User: What are the target and the starting design, and how do they fit together?

Advisor: The target is a DNA modification methylase from Lysinibacillus, possibly a single domain: MNEVNVGQTLSTDINVITAEINAYQRVAGEAIFEIGRRLHEVKYNPRKFDLPVGTDKEGREIVARGAWGEFLSSINTSIDSAKWFIAVFIELGGETNRWLTTNKGVDFLYRIATMPKEQRDQPHTILSTGEVKTVDEI

The starting design is a 76-residue minibinder: SELEELLEEYVRIMPRLRRLAVRILSGEDDDDDGGDPEARRRGAISFLSSLFHILYQMFLSRMFEIMEEEAARAAQ

The two are predicted to dock like this:
Amino acid sequence: MNEVNVGQTLSTDINVITAEINAYQRVAGEAIFEIGRRLHEVKYNPRKFDLPVGTDKEGREIVARGAWGEFLSSINTSIDSAKWFIAVFIELGGETNRWLTTNKGVDFLYRIATMPKEQRDQPHTILSTGEVKTVDEI
Amino acid sequence: SELEELLEEYVRIMPRLRRLAVRILSGEDDDDDGGDPEARRRGAISFLSSLFHILYQMFLSRMFEIMEEEAARAAQ
Repeated sequence: MNEVNVGQTLSTDINVITAEINAYQRVAGEAIFEIGRRLHEVKYNPRKFDLPVGTDKEGREIVARGAWGEFLSSINTSIDSAKWFIAVFIELGGETNRWLTTNKGVDFLYRIATMPKEQRDQPHTILSTGEVKTVDEI
Repeated sequence: SELEELLEEYVRIMPRLRRLAVRILSGEDDDDDGGDPEARRRGAISFLSSLFHILYQMFLSRMFEIMEEEAARAAQ
């Protein structure tokens, strides 16, 4: 009878740990883009979120300065950090390249977390597409 | 090939990375709010350094994924 790992126990398979580390690095990169995307959405769509309307230097509608500061304070984000996250989204995001695709790291971690223990313990390379393969399947 | 496509995407993103770095370091988006410009510049450099590190790791991770997928298909 196999013992069931409960809660927070890490895998003992170095290949699984390696794949998890790589997935978390990707999740961190995806998070930066998704934070910027959301900050951009709020800042440039005040009416959508029922927030006071102001204008930027180019005459575009944005959230008014005071309300913008209050929103950022509510999520513990400095004005400078928000500008930098938004700049990342503007310059790098939107039409994402394949290696910048959103949520692939999260999807991979989900598949690892839900993988049957028997498959997880086999010393086989887990493909980045989330398809699990064993030596016998090769 | 899929690897060639990834490398082409990497090359295409270089001008965007340059524009991003210039945008953040120049303070083009900054308000004149009386903040400490030197501290802001140090923060911007730290932010860019962390960002470029993460982007490089994402590129490497994707490259190795493609190489493993191609190796697996070749073995079939």

Its first helix lies along the target's Ala87, Val88, Glu91, Leu92 and Trp99. The second covers target Trp84 and Phe85 and reaches Gln25 and Arg26, while the acidic loop between the helices approaches target Arg65 and Lys83. All structures and mutation effects here are computed by structure prediction, not measured.

User: Are Glu9Ser, Val22Ala and Asp31Glu together expected to enhance or reduce the binder's affinity?

Advisor: They are expected to enhance it greatly, making this mutant the incumbent, the best design so far. Glu9 lay against target Asn97 and Trp99 and hydrogen-bonded to the Arg98 backbone; Ser9 instead hydrogen-bonds to Trp99. Binder Arg12 gains a salt bridge to target Glu95, which may favor losing a nearby negative charge. Position 22 stays off the interface, and position 31 trades its salt bridge to target Arg65 for a glancing contact. No mutation can be credited alone.

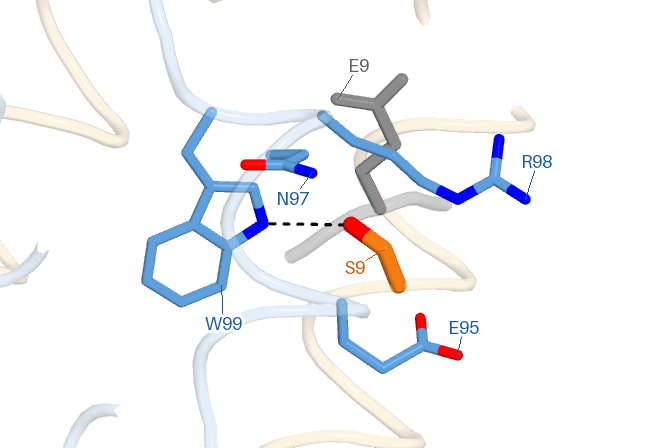
Glu9Ser beside target Glu95, Asn97, Arg98 and Trp99, with the old side chain gray, the new one orange and the target's residues blue. Throughout, dashed lines are the polar contacts of just the one model drawn; only those that persist from model to model count as bonds in the text.

User: After Gln57Arg and Glu65Arg, does the binder bind more or less avidly?

Advisor: Far less avidly, the prediction suggests, with no reliable pose. Gln57 only grazed target Gln25, but Glu65 hydrogen-bonded to the target's Thr102 side chain and the backbone of Thr102 and Asn103. Arginine probably cannot replace a carboxylate there.

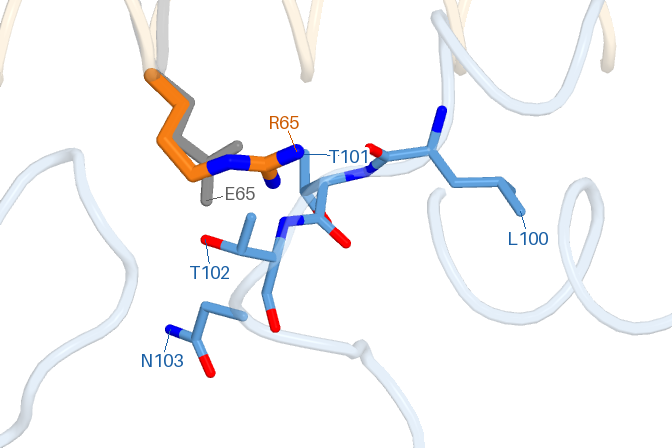
Glu65Arg overlaid on the earlier pose, near target Thr101, Thr102 and Asn103.

User: Categorise Leu55Lys with Arg62Asn and Glu69Tyr: enhancing, reducing or neutral.

Advisor: Strongly affinity-reducing in the prediction, and the binder cannot be placed with confidence. Leu55 nestled against target Phe33 and Trp99, Arg62 also met Trp99, and Glu69 skimmed Thr102. Burying lysine's charge among aromatic rings is a plausible cause.

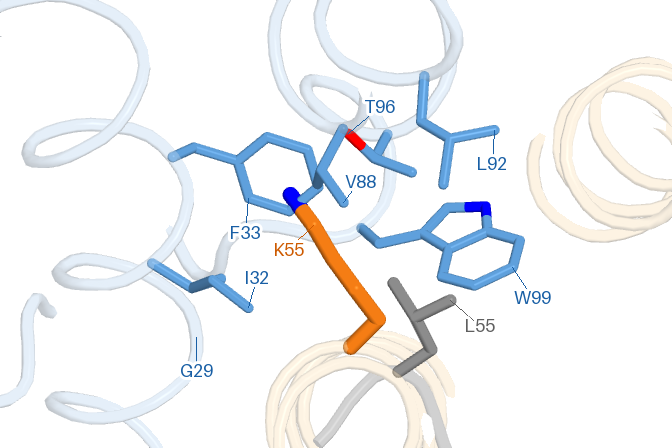
Leu55Lys overlaid on the earlier pose, near target Ile32, Phe33 and Trp99.

User: Up, down or flat: binding after Ile13Val and Ala44Lys?

Advisor: Up, as modelled, and this becomes the incumbent. The smaller Val13 keeps isoleucine's contacts with target Glu95, Thr96 and Trp99, and Lys44 lies against Trp84 as alanine did. In the binder's loop, Glu31 gains contact with target Ile79 and Lys83, while Asp30 leaves both a Lys83 salt bridge and an unfavorable approach to Asp80. Either mutation could be responsible.

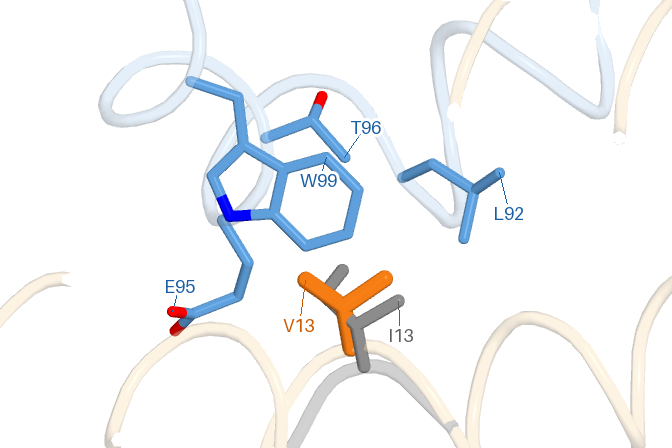
Ile13Val among target Leu92, Glu95, Thr96 and Trp99.

User: Imagine the incumbent with only Ser9Pro and Arg40Glu added. How would affinity compare?

Advisor: Predicted affinity is much lower, with no dependable pose. Proline removes the hydroxyl that bonded to target Trp99 and may distort the helix. Glu40 puts a like charge where arginine paired with target Asp80.

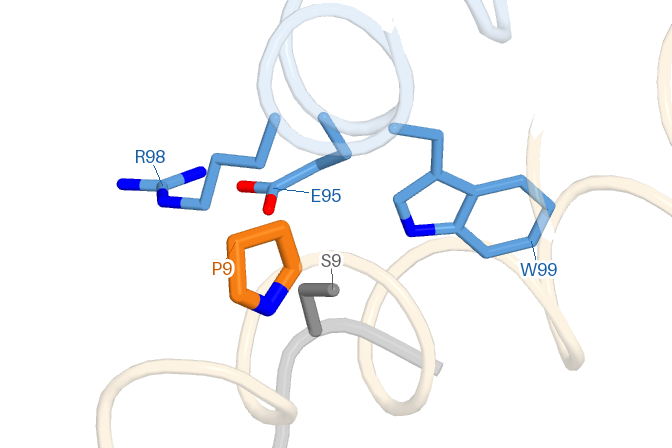
Ser9Pro overlaid on the earlier pose, near target Glu95, Arg98 and Trp99.

User: Are Leu6Val, Phe47Tyr and Phe59Lys expected to enhance or reduce affinity?

Advisor: They are expected to reduce it sharply, leaving the placement uncertain. Leu6 and Phe59 both touched target Trp99, and Phe47 sat against Trp84, Phe85 and Val88. An added hydroxyl or charge may suit these nonpolar surfaces poorly.

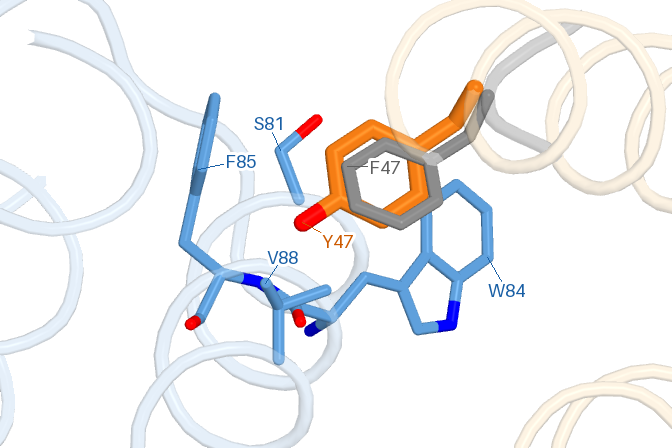
Phe47Tyr overlaid on the earlier pose, near target Trp84, Phe85 and Val88.

User: With Leu17Ala and Ile54Thr, is binding more or less avid?

Advisor: Apparently neither; predicted binding is about unchanged, and the incumbent stays. Ala17 still reaches target Leu92. Ile54 touched target Ala28 and Ile32, whereas Thr54 meets Gly29, Ile32 and Phe33 and hydrogen-bonds to the Gly29 backbone. That bond may offset lost nonpolar contact.

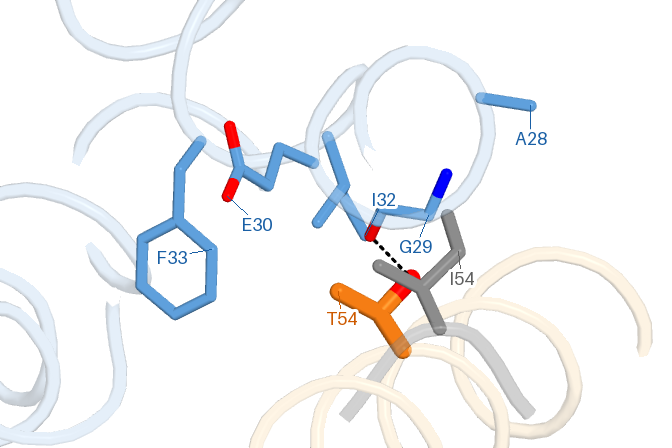
Ile54Thr beside target Ala28, Gly29, Ile32 and Phe33.

User: How would you categorise Ser9Ile with Lys44Ala?

Advisor: As strongly affinity-reducing by prediction, with no credible pose. Lys44 lay on target Trp84, but so did alanine in earlier designs. Suspicion therefore falls on Ile9, which is bulkier than serine and lacks its hydrogen bond to target Trp99.

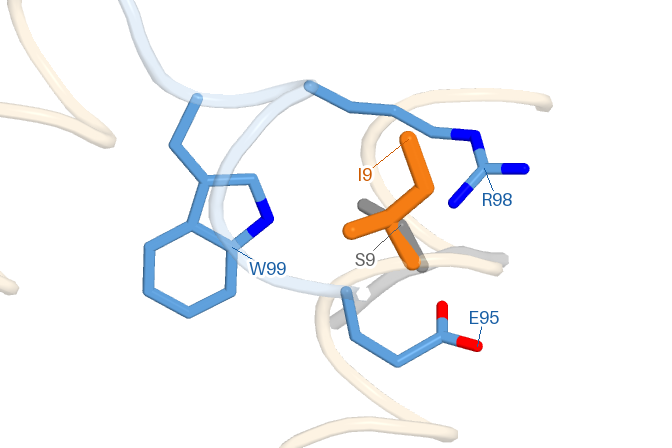
Ser9Ile overlaid on the earlier pose, near target Glu95, Arg98 and Trp99.

User: Up, down or flat after Val13Ala, Arg40Tyr and Phe59Val?

Advisor: Far down, in the model. Ala13 keeps target Glu95 and Trp99 but loses Thr96, and Val59 offers Trp99 a smaller surface. Tyr40 replaces the salt bridge to target Asp80 with a hydrogen bond, and binder Glu31 lets go of target Ile79 and Lys83. These losses may add up.

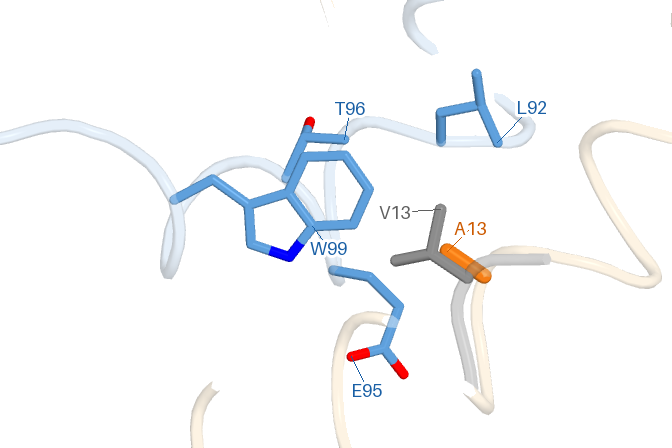
Val13Ala among target Leu92, Glu95, Thr96 and Trp99.

User: Suppose the incumbent carries Val13Trp, Glu31Gln and Ser61Thr. How does affinity compare?

Advisor: It is predicted to be much lower, with no trustworthy placement. Tryptophan may be too large for valine's niche by target Glu95, Thr96 and Trp99. Gln31 lacks the charge that paired with target Arg65 and Lys83, and Thr61 adds a branch where serine met Arg26.

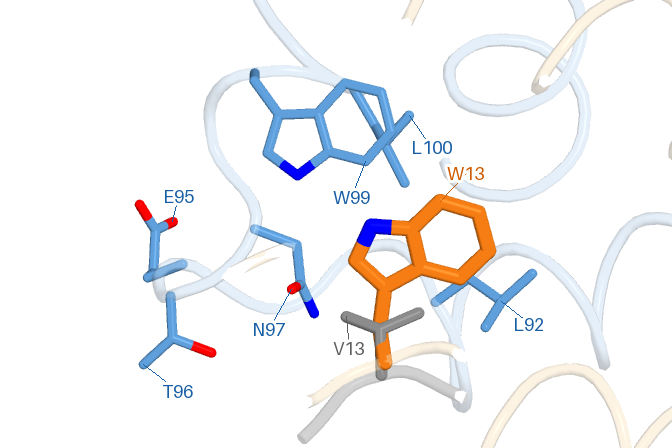
Val13Trp among target Leu92, Glu95, Thr96 and Trp99.

User: Should Glu31Met and Glu65Thr enhance or reduce affinity?

Advisor: A large reduction is expected. Met31 still touches target Ile79 but forfeits the salt bridges to Arg65 and Lys83. Thr65 merely brushes target Thr101 and Ser128, without glutamate's hydrogen bonds to Thr102 and Asn103. Either lost carboxylate could matter.

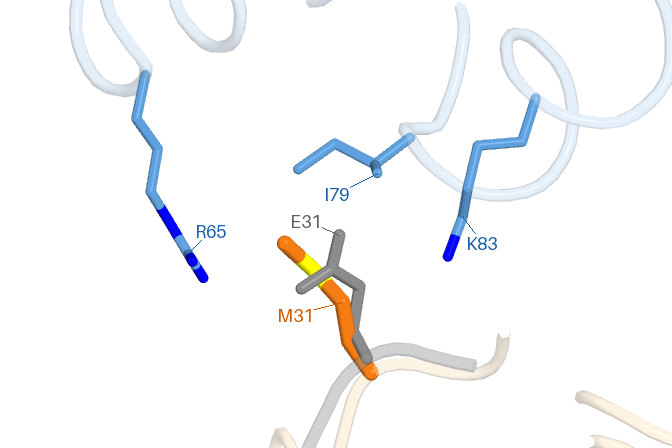
Glu31Met near target Arg65, Ile79 and Lys83.

User: After Tyr10Phe and Glu65Asn, is binding more or less avid?

Advisor: Much less avid, the model suggests. Phe10 rests on target Trp99 as tyrosine did. Asn65 keeps target Thr101 but loses the hydrogen bonds to Thr102 and Asn103, making this shorter, neutral side chain the likelier cause.

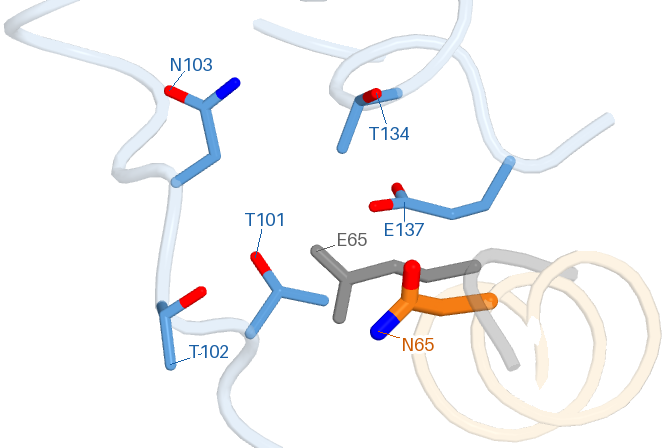
Glu65Asn beside target Thr101, Thr102 and Asn103.

User: Categorise Arg16Lys with Leu51Phe and Glu65Lys.

Advisor: Predicted to be strongly affinity-reducing, with the pose unresolved. Arg16 only skirted target Glu91, Leu92 and Glu95. Phe51 may crowd target Val88, which leucine touched, and Lys65 cannot accept hydrogen bonds from the Thr102 loop as glutamate can.

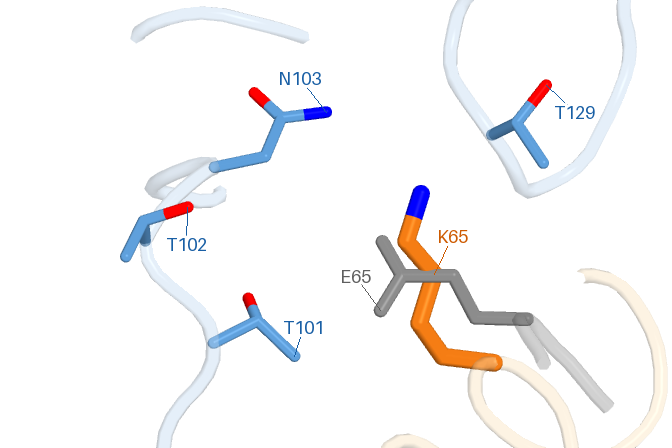
Glu65Lys near target Thr101, Thr102, Asn103 and Thr129.

User: Up, down or flat with Gly43Leu and Lys44Tyr?

Advisor: Down, by prediction, and the pose shifts. Gly43 grazed target Trp84, while Leu43 grazes Pro116. Tyr44 keeps lysine's contact with target Trp84 and adds a hydrogen bond to Asp80, but binder Asp29 and Glu31 lose contacts with target Lys83. The added bulk may displace the binder.

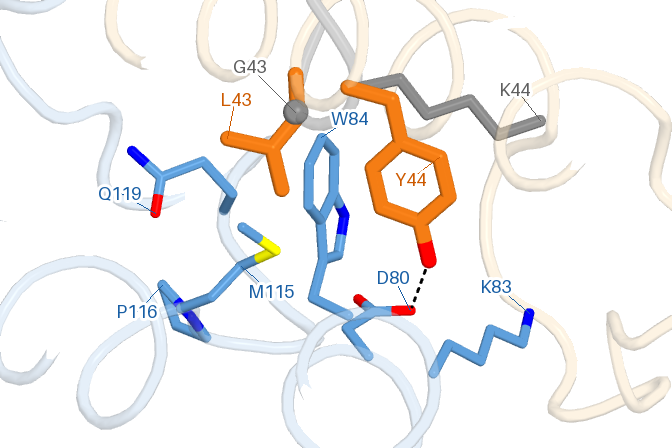
Lys44Tyr and Gly43Leu near target Asp80, Lys83, Trp84 and Pro116, with the old binder overlaid on the new pose.

User: Imagine a version differing only by Ser9Glu and Tyr10Phe. How would it compare?

Advisor: Its predicted affinity is far lower, and no convincing pose emerges. Both original residues met target Trp99. Phe10 kept that contact in an earlier mutant, so glutamate near target Glu95 is the stronger suspect, although the starting design did hold a pose with Glu9.

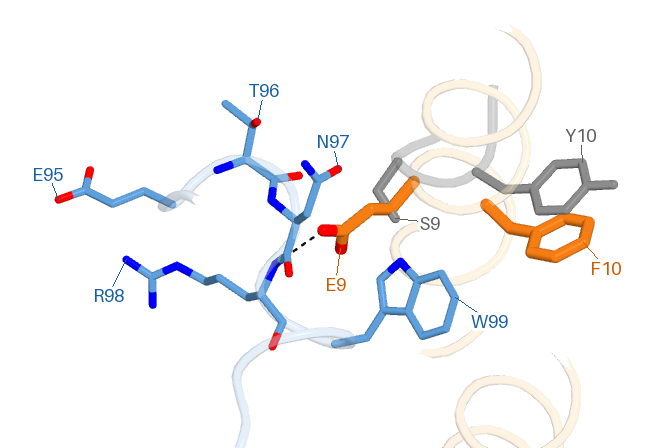
Ser9Glu and Tyr10Phe near target Glu95, Arg98 and Trp99.

User: Are Tyr10Lys and Leu20Phe expected to enhance or reduce affinity?

Advisor: They are expected to reduce it greatly. Lys10 still meets target Trp99, though without an aromatic ring. Phe20 keeps target Ala87, Val88 and Leu92 and adds Glu91, but binder Leu17 loses target Leu92, and binder Glu31 loses its close fit against target Ile79 and Lys83. The larger ring may pry its neighbors away.

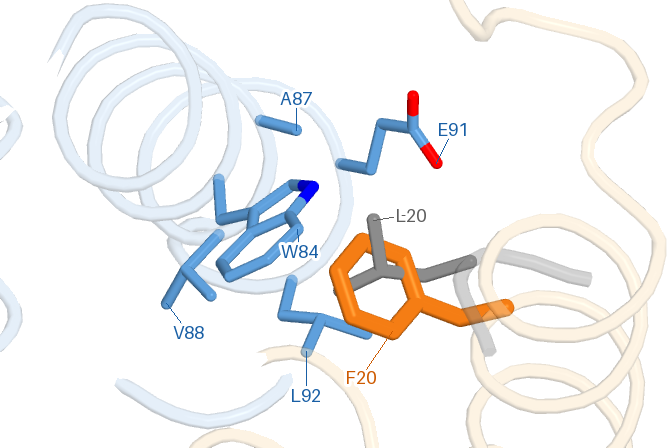
Leu20Phe beside target Ala87, Val88, Glu91 and Leu92.

User: After Leu7Arg and Gly35Val, is binding more or less avid?

Advisor: More avid, according to the prediction, and this mutant becomes the incumbent. Neither position makes lasting contact with the target before or after, so the contacts do not explain the gain.

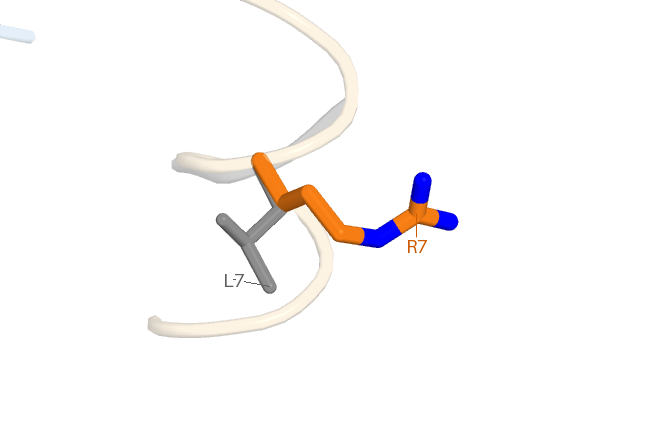
Leu7Arg, with no target residue close enough to be drawn.

User: Categorise Glu31Asp with Glu68Ala.

Advisor: Affinity-reducing as computed, with a shifted pose. The shorter Asp31 keeps the salt bridge to target Lys83 but loses Arg65 and Ile79 and comes close to the like-charged Asp80. Position 68 swaps light contact with target Leu127 and Ser128 for light contact with Met115. Glutamate's extra reach at 31 may be useful in this background.

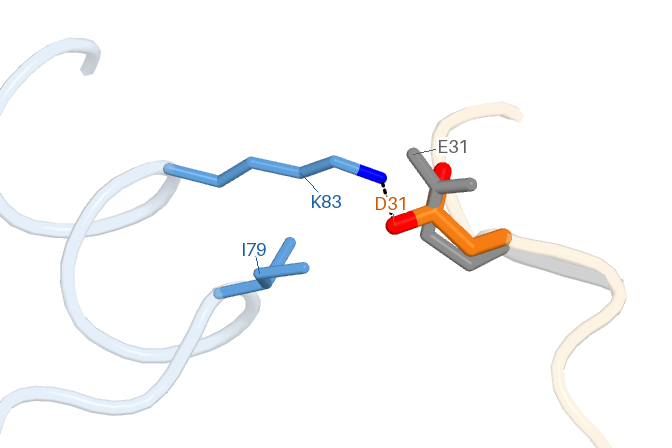
Glu31Asp near target Ile79 and Lys83, with the old binder overlaid on the new pose.

User: Up, down or flat after Ser26Ala and Ser61Ala?

Advisor: Down, in the prediction. Binder position 26 stays clear of the target, and Ala61 touches target Arg26 as serine did. The pose shifts, separating binder Met58 from target Leu100 and binder Glu65 from target Thr102, but the mutated residues' contacts do not show why.

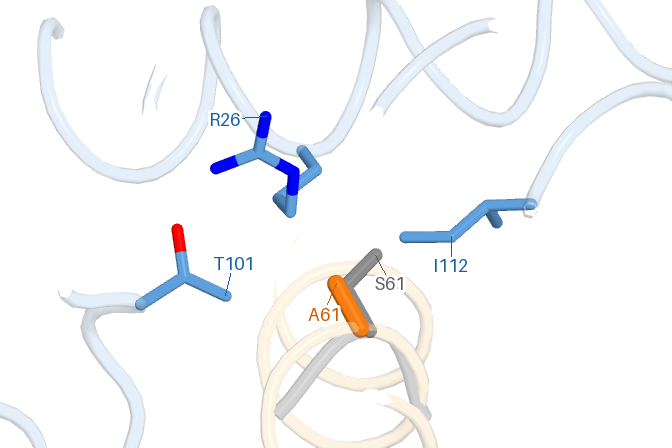
Ser61Ala near target Arg26, Thr101 and Ile112, with the old binder overlaid on the new pose.

User: Which design comes out best overall?

Advisor: The one carrying Leu7Arg, Glu9Ser, Ile13Val, Val22Ala, Asp31Glu, Gly35Val and Ala44Lys. It is predicted to bind far better than the start, with a confidently modelled interface.

Its sequence is: SELEELRESYVRVMPRLRRLAARILSGEDDEDDGVDPEARRRGKISFLSSLFHILYQMFLSRMFEIMEEEAARAAQ

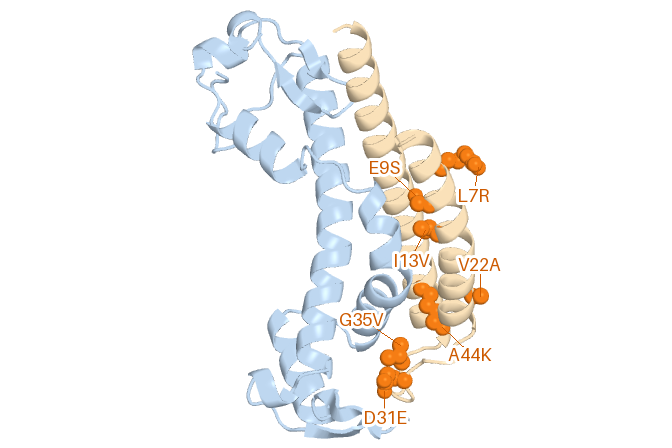
The whole final complex, with the target pale blue, the binder pale orange and side chains that differ from the start as orange spheres.

User: What does this target want from a binder?

Advisor: The predictions favor enclosing target Trp99 with the binder's Leu6, Tyr10, Leu55, Met58 and Phe59, alongside a small hydrogen-bonding Ser9 and a compact Val13. They also favor nonpolar cover for target Trp84, Phe85, Val88 and Leu92, supplied by binder Leu20, Ile24, Phe47 and Leu51.

Around that core, the favored binder has glutamate at 65 for the target's Thr102 and Asn103, glutamate at 31 for target Arg65 and Lys83, and arginine at 40 for target Asp80. Binder Arg12, Arg16 and Arg23 complement target Glu95 and Glu91. Alanine at 17 and threonine at 54 appear tolerated together.

Because the mutations came in groups, individual preferences remain inferences. Still, the predictions argue against charge in the nonpolar core, larger rings at 13, 20 or 51, and replacing Ser9, Glu31, Arg40 or Glu65.